Q: The target is the acyl-coenzyme A thioesterase THEM4: MRDASRCFVCGRDNPIGLKLRFAPEGEGVRAEFTPGDLHVGYEGLVHGGILAALIDDALANIWFTKGMEAVTAKIEVRFRKEVRPGQRLIVTAMPTGSKGGMATARAEVARADGVVVAEGTGLLAVKNDQSGG

The starting binder is a nanobody, numbered sequentially like the target: QVQLVESGGGLVQAGGSLRLSCAASESLSNLLVMGWFRQAPGPEREFVATIRMKNGKAYYRNSVKGRFTISRDNAKNTVYLQMNNMKPEDTAVYYCAALPLSKDYGYGYYWYWGQGTQVTVSS

Predicted complex (target, then binder):
């Protein structure tokens, strides 16, 4: 399994990283994140790319928290509500199925009050019978 | 910081069995996941088996399903890997690994590792 200690989203050693801590929850994962003033796009609004990065990393963490490496092949994100710095976010993801050697999964970003601000789906290559190392 | 100590490695004939043990330096209830990875000659450690501490759910590499069983003994802070019907391709250094519960540790790609124990399967 490749080292991700400097991952932009969940890497503990990335100086500009978001430092999310995904924990297993059911068959999926959950993390919290409060964006700051350096995560904005338009003034006072969190950049959509930040939300997309949260979703992408949450999808992969479904497998990484099981010890499996997963690589995103495709991601689709829908933005529903604006987010401002200081608003605490709950990031969740769960698997939705598999097809061939590929897994499907879904993720959501919600405010602490339960309002979904972004959601996404992904197709991931999960390594589970690779020979050699 | 959690410390992990593996034992039980050695030489075994093809078709034989071996049991690995991994003692953790703290209660297993302080960990989210424990398990086993292995490294043959090459750059990457490959997933073998993991177990979630909260509910005991286990996950296996497809090539070891039905042959290997991961289990735990909470009283001894120890996780086991029972390896049956072993094959030459199971030859590797086996590493115990843990994903801690503490918020001060990274998740996902930030596993803590033991020193490794050699397992060799002769044909």
């Amino acid at each position: 399994m490749r080292d991700a200690s400097r991952c932009f989203v969940c890497g503990r050693d990335n100086p500009i990283g978001l430092k999310l801590r995904f924990a297993p929850e059911g068959e999926g994962v959950r993390a919290e994140f409060t964006p700051g003033d350096l995560h904005v796009g338009y003034e006072g609004l969190v950049h959509g790319g930040i939300l997309a990065a949260l979703i992408d990393d949450a999808l992969a963490n479904i497998w990484f928290t099981k010890g499996m490496e997963a690589v995103t092949a495709k991601i689709e994100v829908r933005f529903r509500k604006e987010v401002r710095p200081g608003q605490r976010l709950i990031v969740t993801a769960m698997p939705t199925g598999s097809k061939g050697g590929m897994a499907t999964a879904r993720a959501e970003v919600a405010r602490a009050d339960g309002v979904v601000v972004a959601e996404g789906t992904g197709l991931l290559a999960v390594k589970n019978d690779q020979s050699g190392g | 910081q959690v410390q992990l100590v593996e034992s039980g490695g050695g030489l075994v004939q093809a078709g034989g069995s071996l049991r690995l043990s991994c003692a953790a330096s703290e209660s297993l209830s302080n960990l989210l996941v424990m398990g086993w990875f292995r490294q043959a000659p090459g750059p990457e450690r490959e997933f073998v088996a993991t177990i979630r501490m909260k509910n005991g759910k286990a996950y296996y590499r497809n090539s070891v399903k039905g042959r290997f069983t991961i289990s735990r003994d909470n009283a001894k802070n120890t996780v086991y890997l029972q390896m049956n019907n072993m094959k030459p391709e199971d030859t590797a250094v086996y590493y115990c690994a843990a994903l801690p519960l503490s918020k001060d540790y990274g998740y996902g790609y930030y596993w803590y590792w033991g020193q490794g124990t050699q397992v060799t399967v002769s044909s």

A: All structures and binding outcomes here are computed predictions, not measurements.

Q: What does the replacement V33S do in the binder's CDR1?

A: It is predicted to destabilize the complex severely. V33 only grazes target P24 and T65, yet with serine the binder has no reliable placement. Valine's branched side chain may help hold CDR1 in shape, which the smaller serine might not. The starting sequence remains the working design.

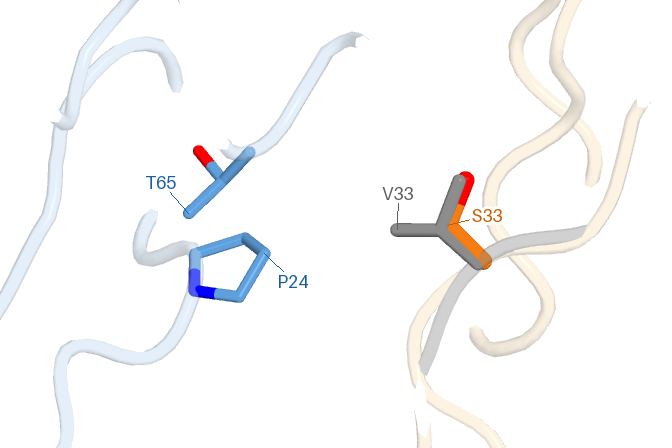
V33S beside target P24 and T65, with the old side chain gray, the new one orange and target residues blue. Throughout, dashed lines are the polar contacts of just the one model drawn; the discussion ignores those that don't recur across predictions.

Q: And Y59D, in CDR2?

A: Predicted stability is about unchanged. The tyrosine hydrogen-bonds to target E27 and rests against K66 and M68. Aspartate retains only the K66 contact, while binder Y107 picks up target K19. A negative charge near the lysine may offset the loss of the ring. The working design keeps Y59.

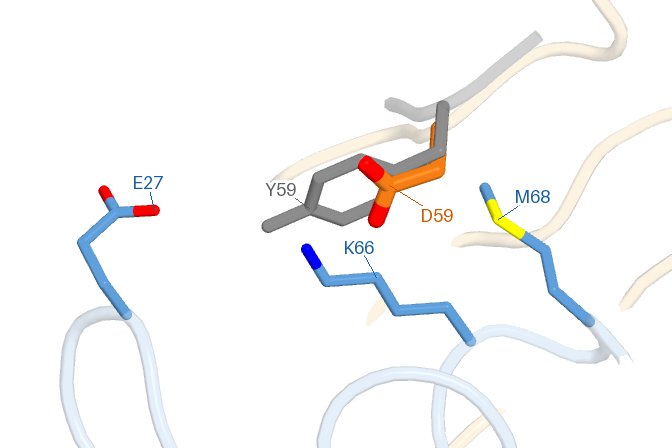
Y59D with target E27, K66 and M68.

Q: What about G108A/W111V, in CDR3?

A: This mutant is predicted to destabilize the complex greatly. G108 has no lasting target contact, whereas W111 lies against target M1 and T65. Valine cannot cover the surface that tryptophan does, and alanine could alter the loop. Either might explain why no dependable binding position emerges, and neither is kept.

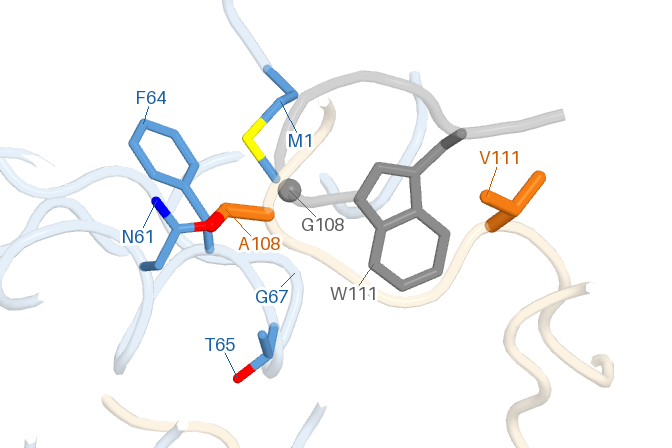
G108A/W111V with target M1, N61, F64, T65 and G67.

Q: How does Y105F fare in the same loop?

A: It is predicted to destabilize the complex and is dropped. Y105 brushes target R12 and R21, while phenylalanine makes no consistent contact. Binder L32 also loses target A23. The missing hydroxyl may suit those polar surroundings, though such faint contacts explain little.

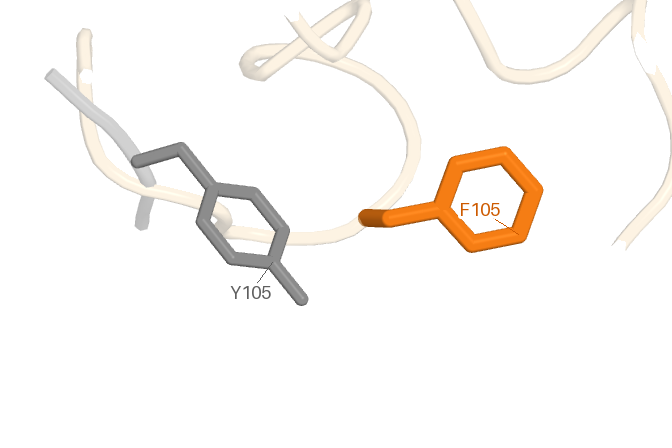
Y105F, with no target residue near enough to draw.

Q: What happens with L32I/L101K, in CDR1 and CDR3?

A: Together they are predicted to stabilize the complex, and both enter the working design. Isoleucine keeps leucine's contact with target P24 but gives up A23. Position 101 has no steady partner before or after.

Elsewhere, binder L99 gains target F64, and binder Y109 meets target F22 and hydrogen-bonds to N61. Binder E44 is no longer near the like charge of target E69, although binder N62 loses packing and a hydrogen bond with target N128. The pair may help indirectly by seating CDR3 better, but their contributions cannot be separated.

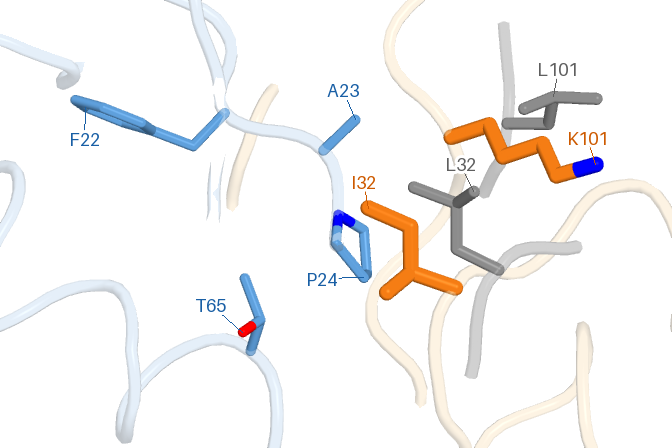
L32I/L101K with target F22, A23, P24 and T65.

Q: On that background, what does L99Y do?

A: A large destabilization is predicted. This CDR3 leucine fits against target F64 and T65, whereas tyrosine merely skims F22. The binder shifts: its Y110 gains packing and a hydrogen bond to the backbone of target R12, but its Y109 loses target C10. The larger, rigid ring probably does not fit leucine's space, so L99 stays.

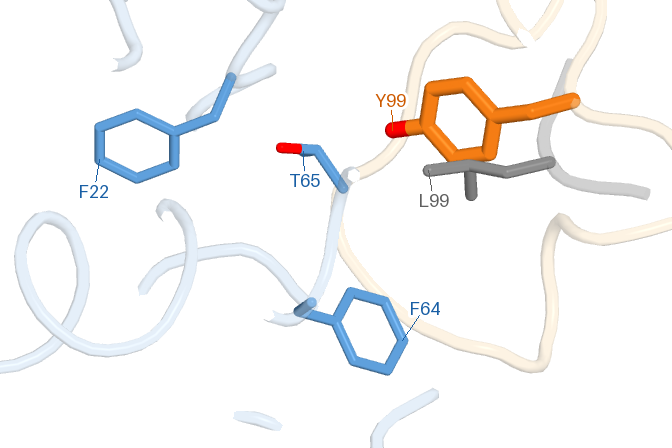
L99Y with target F22, F64 and T65.

Q: And Y59H/Y110H, in CDR2 and CDR3?

A: The pair is predicted to destabilize the complex strongly. In the working design, Y59 leans on target K66 and Y110 on target S5. With the smaller, more polar histidines, the binder cannot be placed with confidence. Reduced packing at either site is a possible cause, and both tyrosines remain.

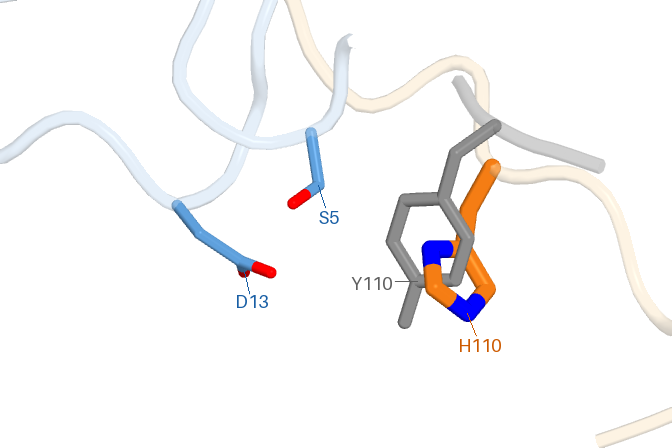
Y110H with target S5 and D13.

Q: What if the same positions take Y59F/Y110L?

A: This too is predicted to destabilize the complex heavily, and it is discarded. No trustworthy arrangement shows whether the contacts with target K66 and S5 survive. Both replacements remove a hydroxyl, and leucine also removes a ring, so hydrophobic character at both sites appears insufficient.

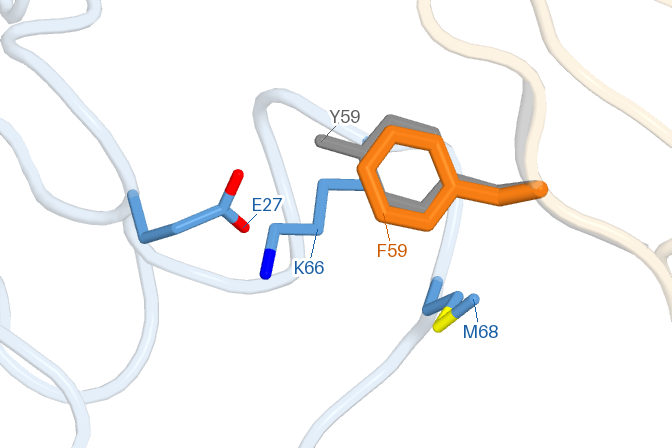
Y59F with target E27, K66 and M68.

Q: How about R52Y/Y59G, both in CDR2?

A: The predicted complex is far less stable, so neither is adopted. R52 normally sits against target P24 and Y59 against target K66, but the mutant's position is uncertain. One replacement trades a flexible, charged side chain for a ring, and the other removes a side chain and frees the backbone. Either could disturb CDR2.

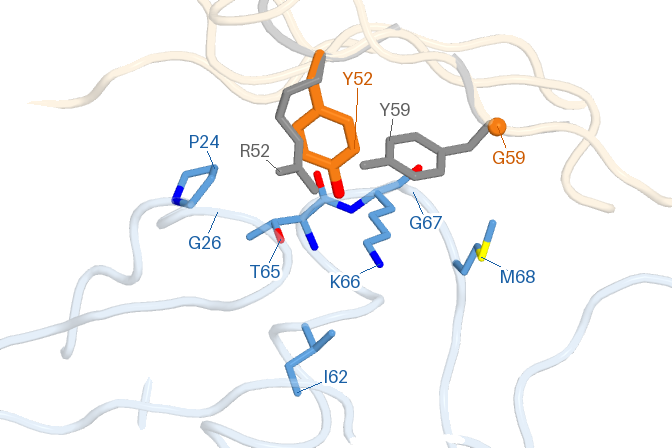
R52Y/Y59G with target residues including P24, G26, K66 and M68.

Q: What does Y59S do alone?

A: It is predicted to destabilize the complex sharply. Tyrosine's contact with target K66 gives way to no convincing binding mode, so Y59 stays. Aspartate's tolerance here, on the starting background, suggests that a ring is not the only option. Serine may fall short because it offers the lysine neither a broad surface nor an opposite charge.

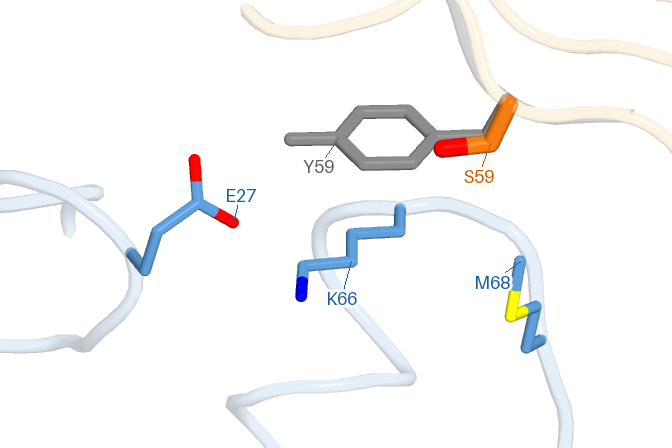
Y59S with target E27, K66 and M68.

Q: And Y59F/Y109R?

A: This mutant is predicted to destabilize the complex and is set aside. Phenylalanine preserves the contact with target K66. In CDR3, Y109 nestles among target C10, F22, N61 and F64, hydrogen-bonding to N61. Arginine keeps C10 and F64, adds A4 and forms a salt bridge with target D57, but loses F22 and N61. Binder Y107 also gains packing against target R12.

A ring may suit this partly aromatic patch better than a charge does, although Y59F could share the cost.

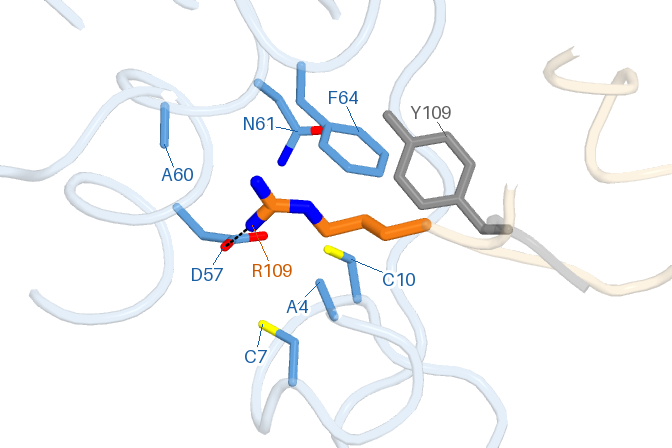
Y109R with target residues including A4, C10, D57, N61 and F64.

Q: What comes of Y59R/Y107H?

A: The prediction is a major destabilization, and the working design stands. Y59 contacts target K66, and the backbone of Y107 in CDR3 hydrogen-bonds to target R12. The mutant has no well-defined placement. Arginine could be repelled by the lysine. Histidine can in principle make the same backbone bond, so any effect there may involve loop shape.

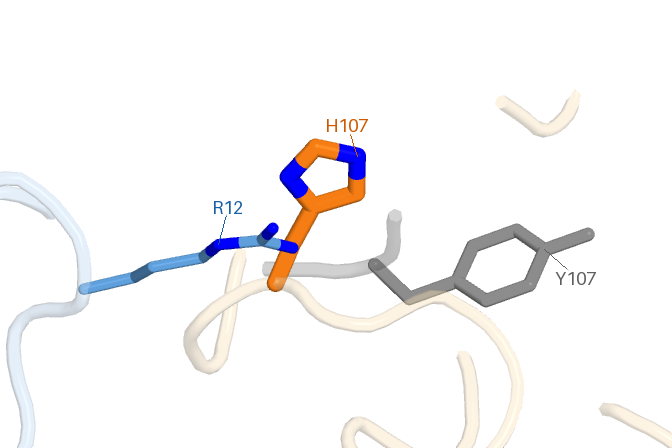
Y107H with target R12.

Q: What does G108P do in CDR3?

A: Proline is predicted to stabilize the complex and joins the working design. Where glycine hardly reaches target R12, the proline ring packs against it, as does binder Y110. Binder N62 regains a hydrogen bond to target N128, while binder F47 and L99 lose target G67 and F64, respectively. Besides adding surface, proline restricts the backbone, which may hold the loop in a suitable shape.

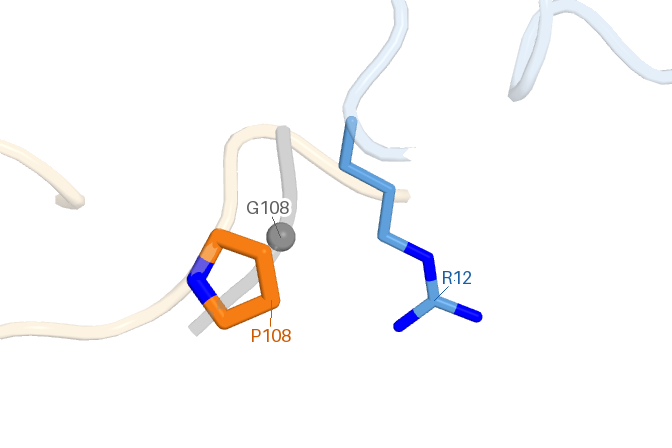
G108P with target R12.

Q: And S102G, in that same loop?

A: It is predicted to destabilize the complex greatly, so serine stays. The backbone of S102 hydrogen-bonds to target R21, which glycine only grazes. Binder Y60 and N62 also lose their hydrogen bonds to target N128. Glycine has the same backbone bonding groups, so its flexibility is a likely cause: a side chain can matter by positioning the backbone.

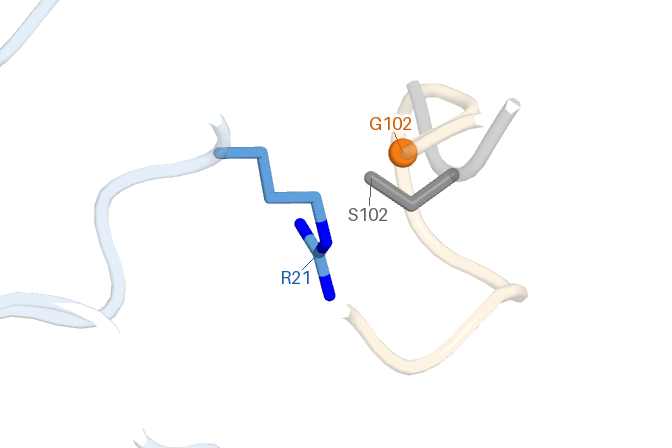
S102G with target R21.

Q: How does V33T/K57R fare, in CDR1 and CDR2?

A: The pair is predicted to stabilize the complex, and both are carried forward. V33 lightly touches target T65 and K66, whereas threonine hydrogen-bonds to the T65 backbone and packs against K66. Arginine preserves lysine's salt bridge with target E27. Binder T50 gains packing with target K66, and binder N62 loses a backbone hydrogen bond to target D129.

Threonine offers a hydroxyl while keeping valine's branching, which may distinguish it from serine here. K57R could also contribute.

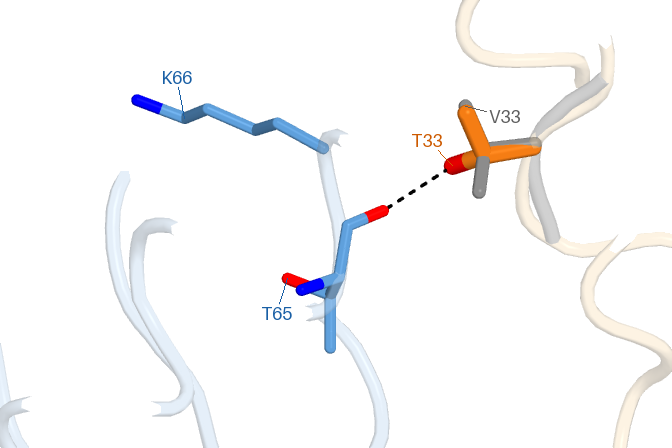
V33T with target T65 and K66.

Q: What about Y59R/Y105R?

A: Severe destabilization is predicted, and neither is retained. Y59 now rests on target K66 and M68, while Y105 has no persistent contact. The mutant cannot be reliably positioned. Added positive charge may be unwelcome on a target surface bearing K66, R12 and R21, though neither replacement is isolated.

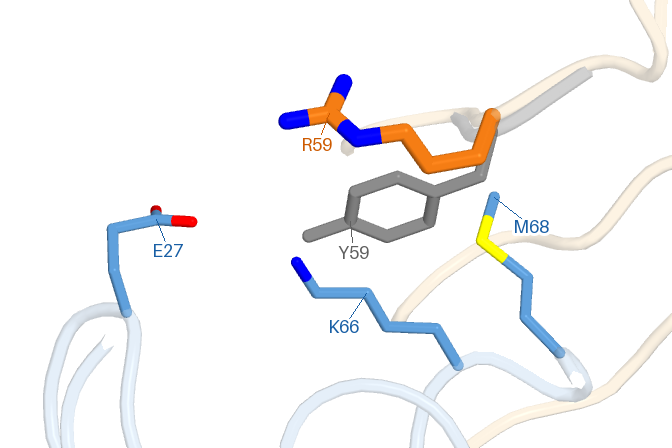
Y59R with target E27, K66 and M68.

Q: And Y109S/Y110L, side by side in CDR3?

A: They are predicted to destabilize the complex by a wide margin. Y109 contacts target C10, R21, F22 and F64 and hydrogen-bonds to N61, while Y110 covers target S5 and R12. Without these rings no credible bound arrangement appears, plausibly because the smaller side chains leave too much surface unfilled. Both tyrosines stay.

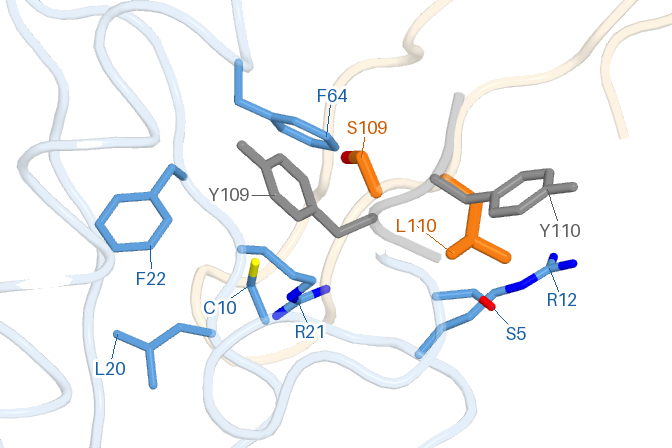
Y109S/Y110L with target residues including S5, C10, R12, F22 and F64.

Q: What does S102K/P108A do?

A: It is predicted to destabilize the complex strongly and is not kept. Lysine still lies against target R21 but lacks serine's backbone hydrogen bond to it. Alanine gives up proline's packing on target R12 and only brushes R21, and binder Y110 loses target S5. A looser loop and repulsion between lysine and R21 are both plausible causes.

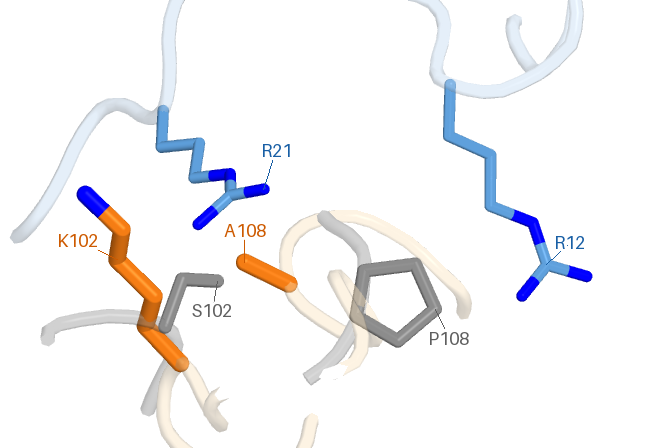
S102K/P108A with target R12 and R21.

Q: Which design is best overall?

A: The working design carrying L32I/V33T/K57R/L101K/G108P is predicted to form a far more stable complex than the start, with a confidently modelled interface.

Its sequence is: QVQLVESGGGLVQAGGSLRLSCAASESLSNLITMGWFRQAPGPEREFVATIRMKNGRAYYRNSVKGRFTISRDNAKNTVYLQMNNMKPEDTAVYYCAALPKSKDYGYPYYWYWGQGTQVTVSS

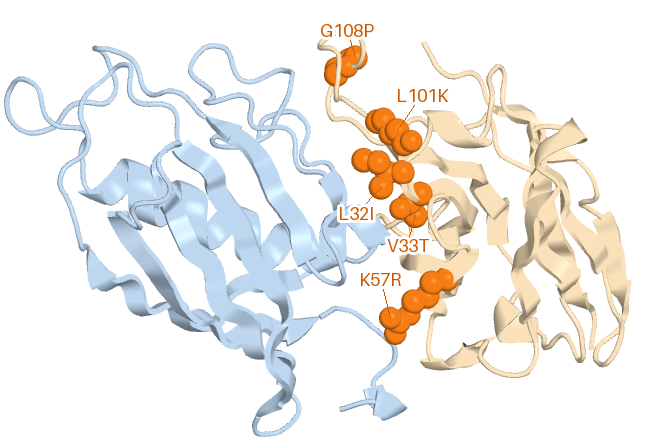
The whole final complex, with the target pale blue, the binder pale orange and side chains that differ from the start as orange spheres.

Q: What does this target want from a binder?

A: The predictions favor a CDR3 with aromatic side chains and a restrained backbone. That means Y109 against target C10, F22, N61 and F64, Y110 and P108 against target R12, and W111 against target M1, F64, K66 and G67. Leucine suits binder position 99, and serine at 102 supports a backbone bond to target R21.

In CDR1 and CDR2, they favor I32 and R52 at target P24, a branched hydroxyl at 33 for the target T65 backbone, a positive charge at 57 for target E27, and tyrosine at 59 over target K66 and M68. Several of these preferences rest on paired replacements. The binder's framework also contributes, including salt bridges from E44 to target K127 and from R61 to target D129, though no mutant tests them.

The predictions argue against serine at binder positions 33 or 59, tyrosine at 99, glycine at 102 and phenylalanine at 105. Less certainly, they discourage positive charge at 59 or 102 and replacing the large rings at 109 to 111.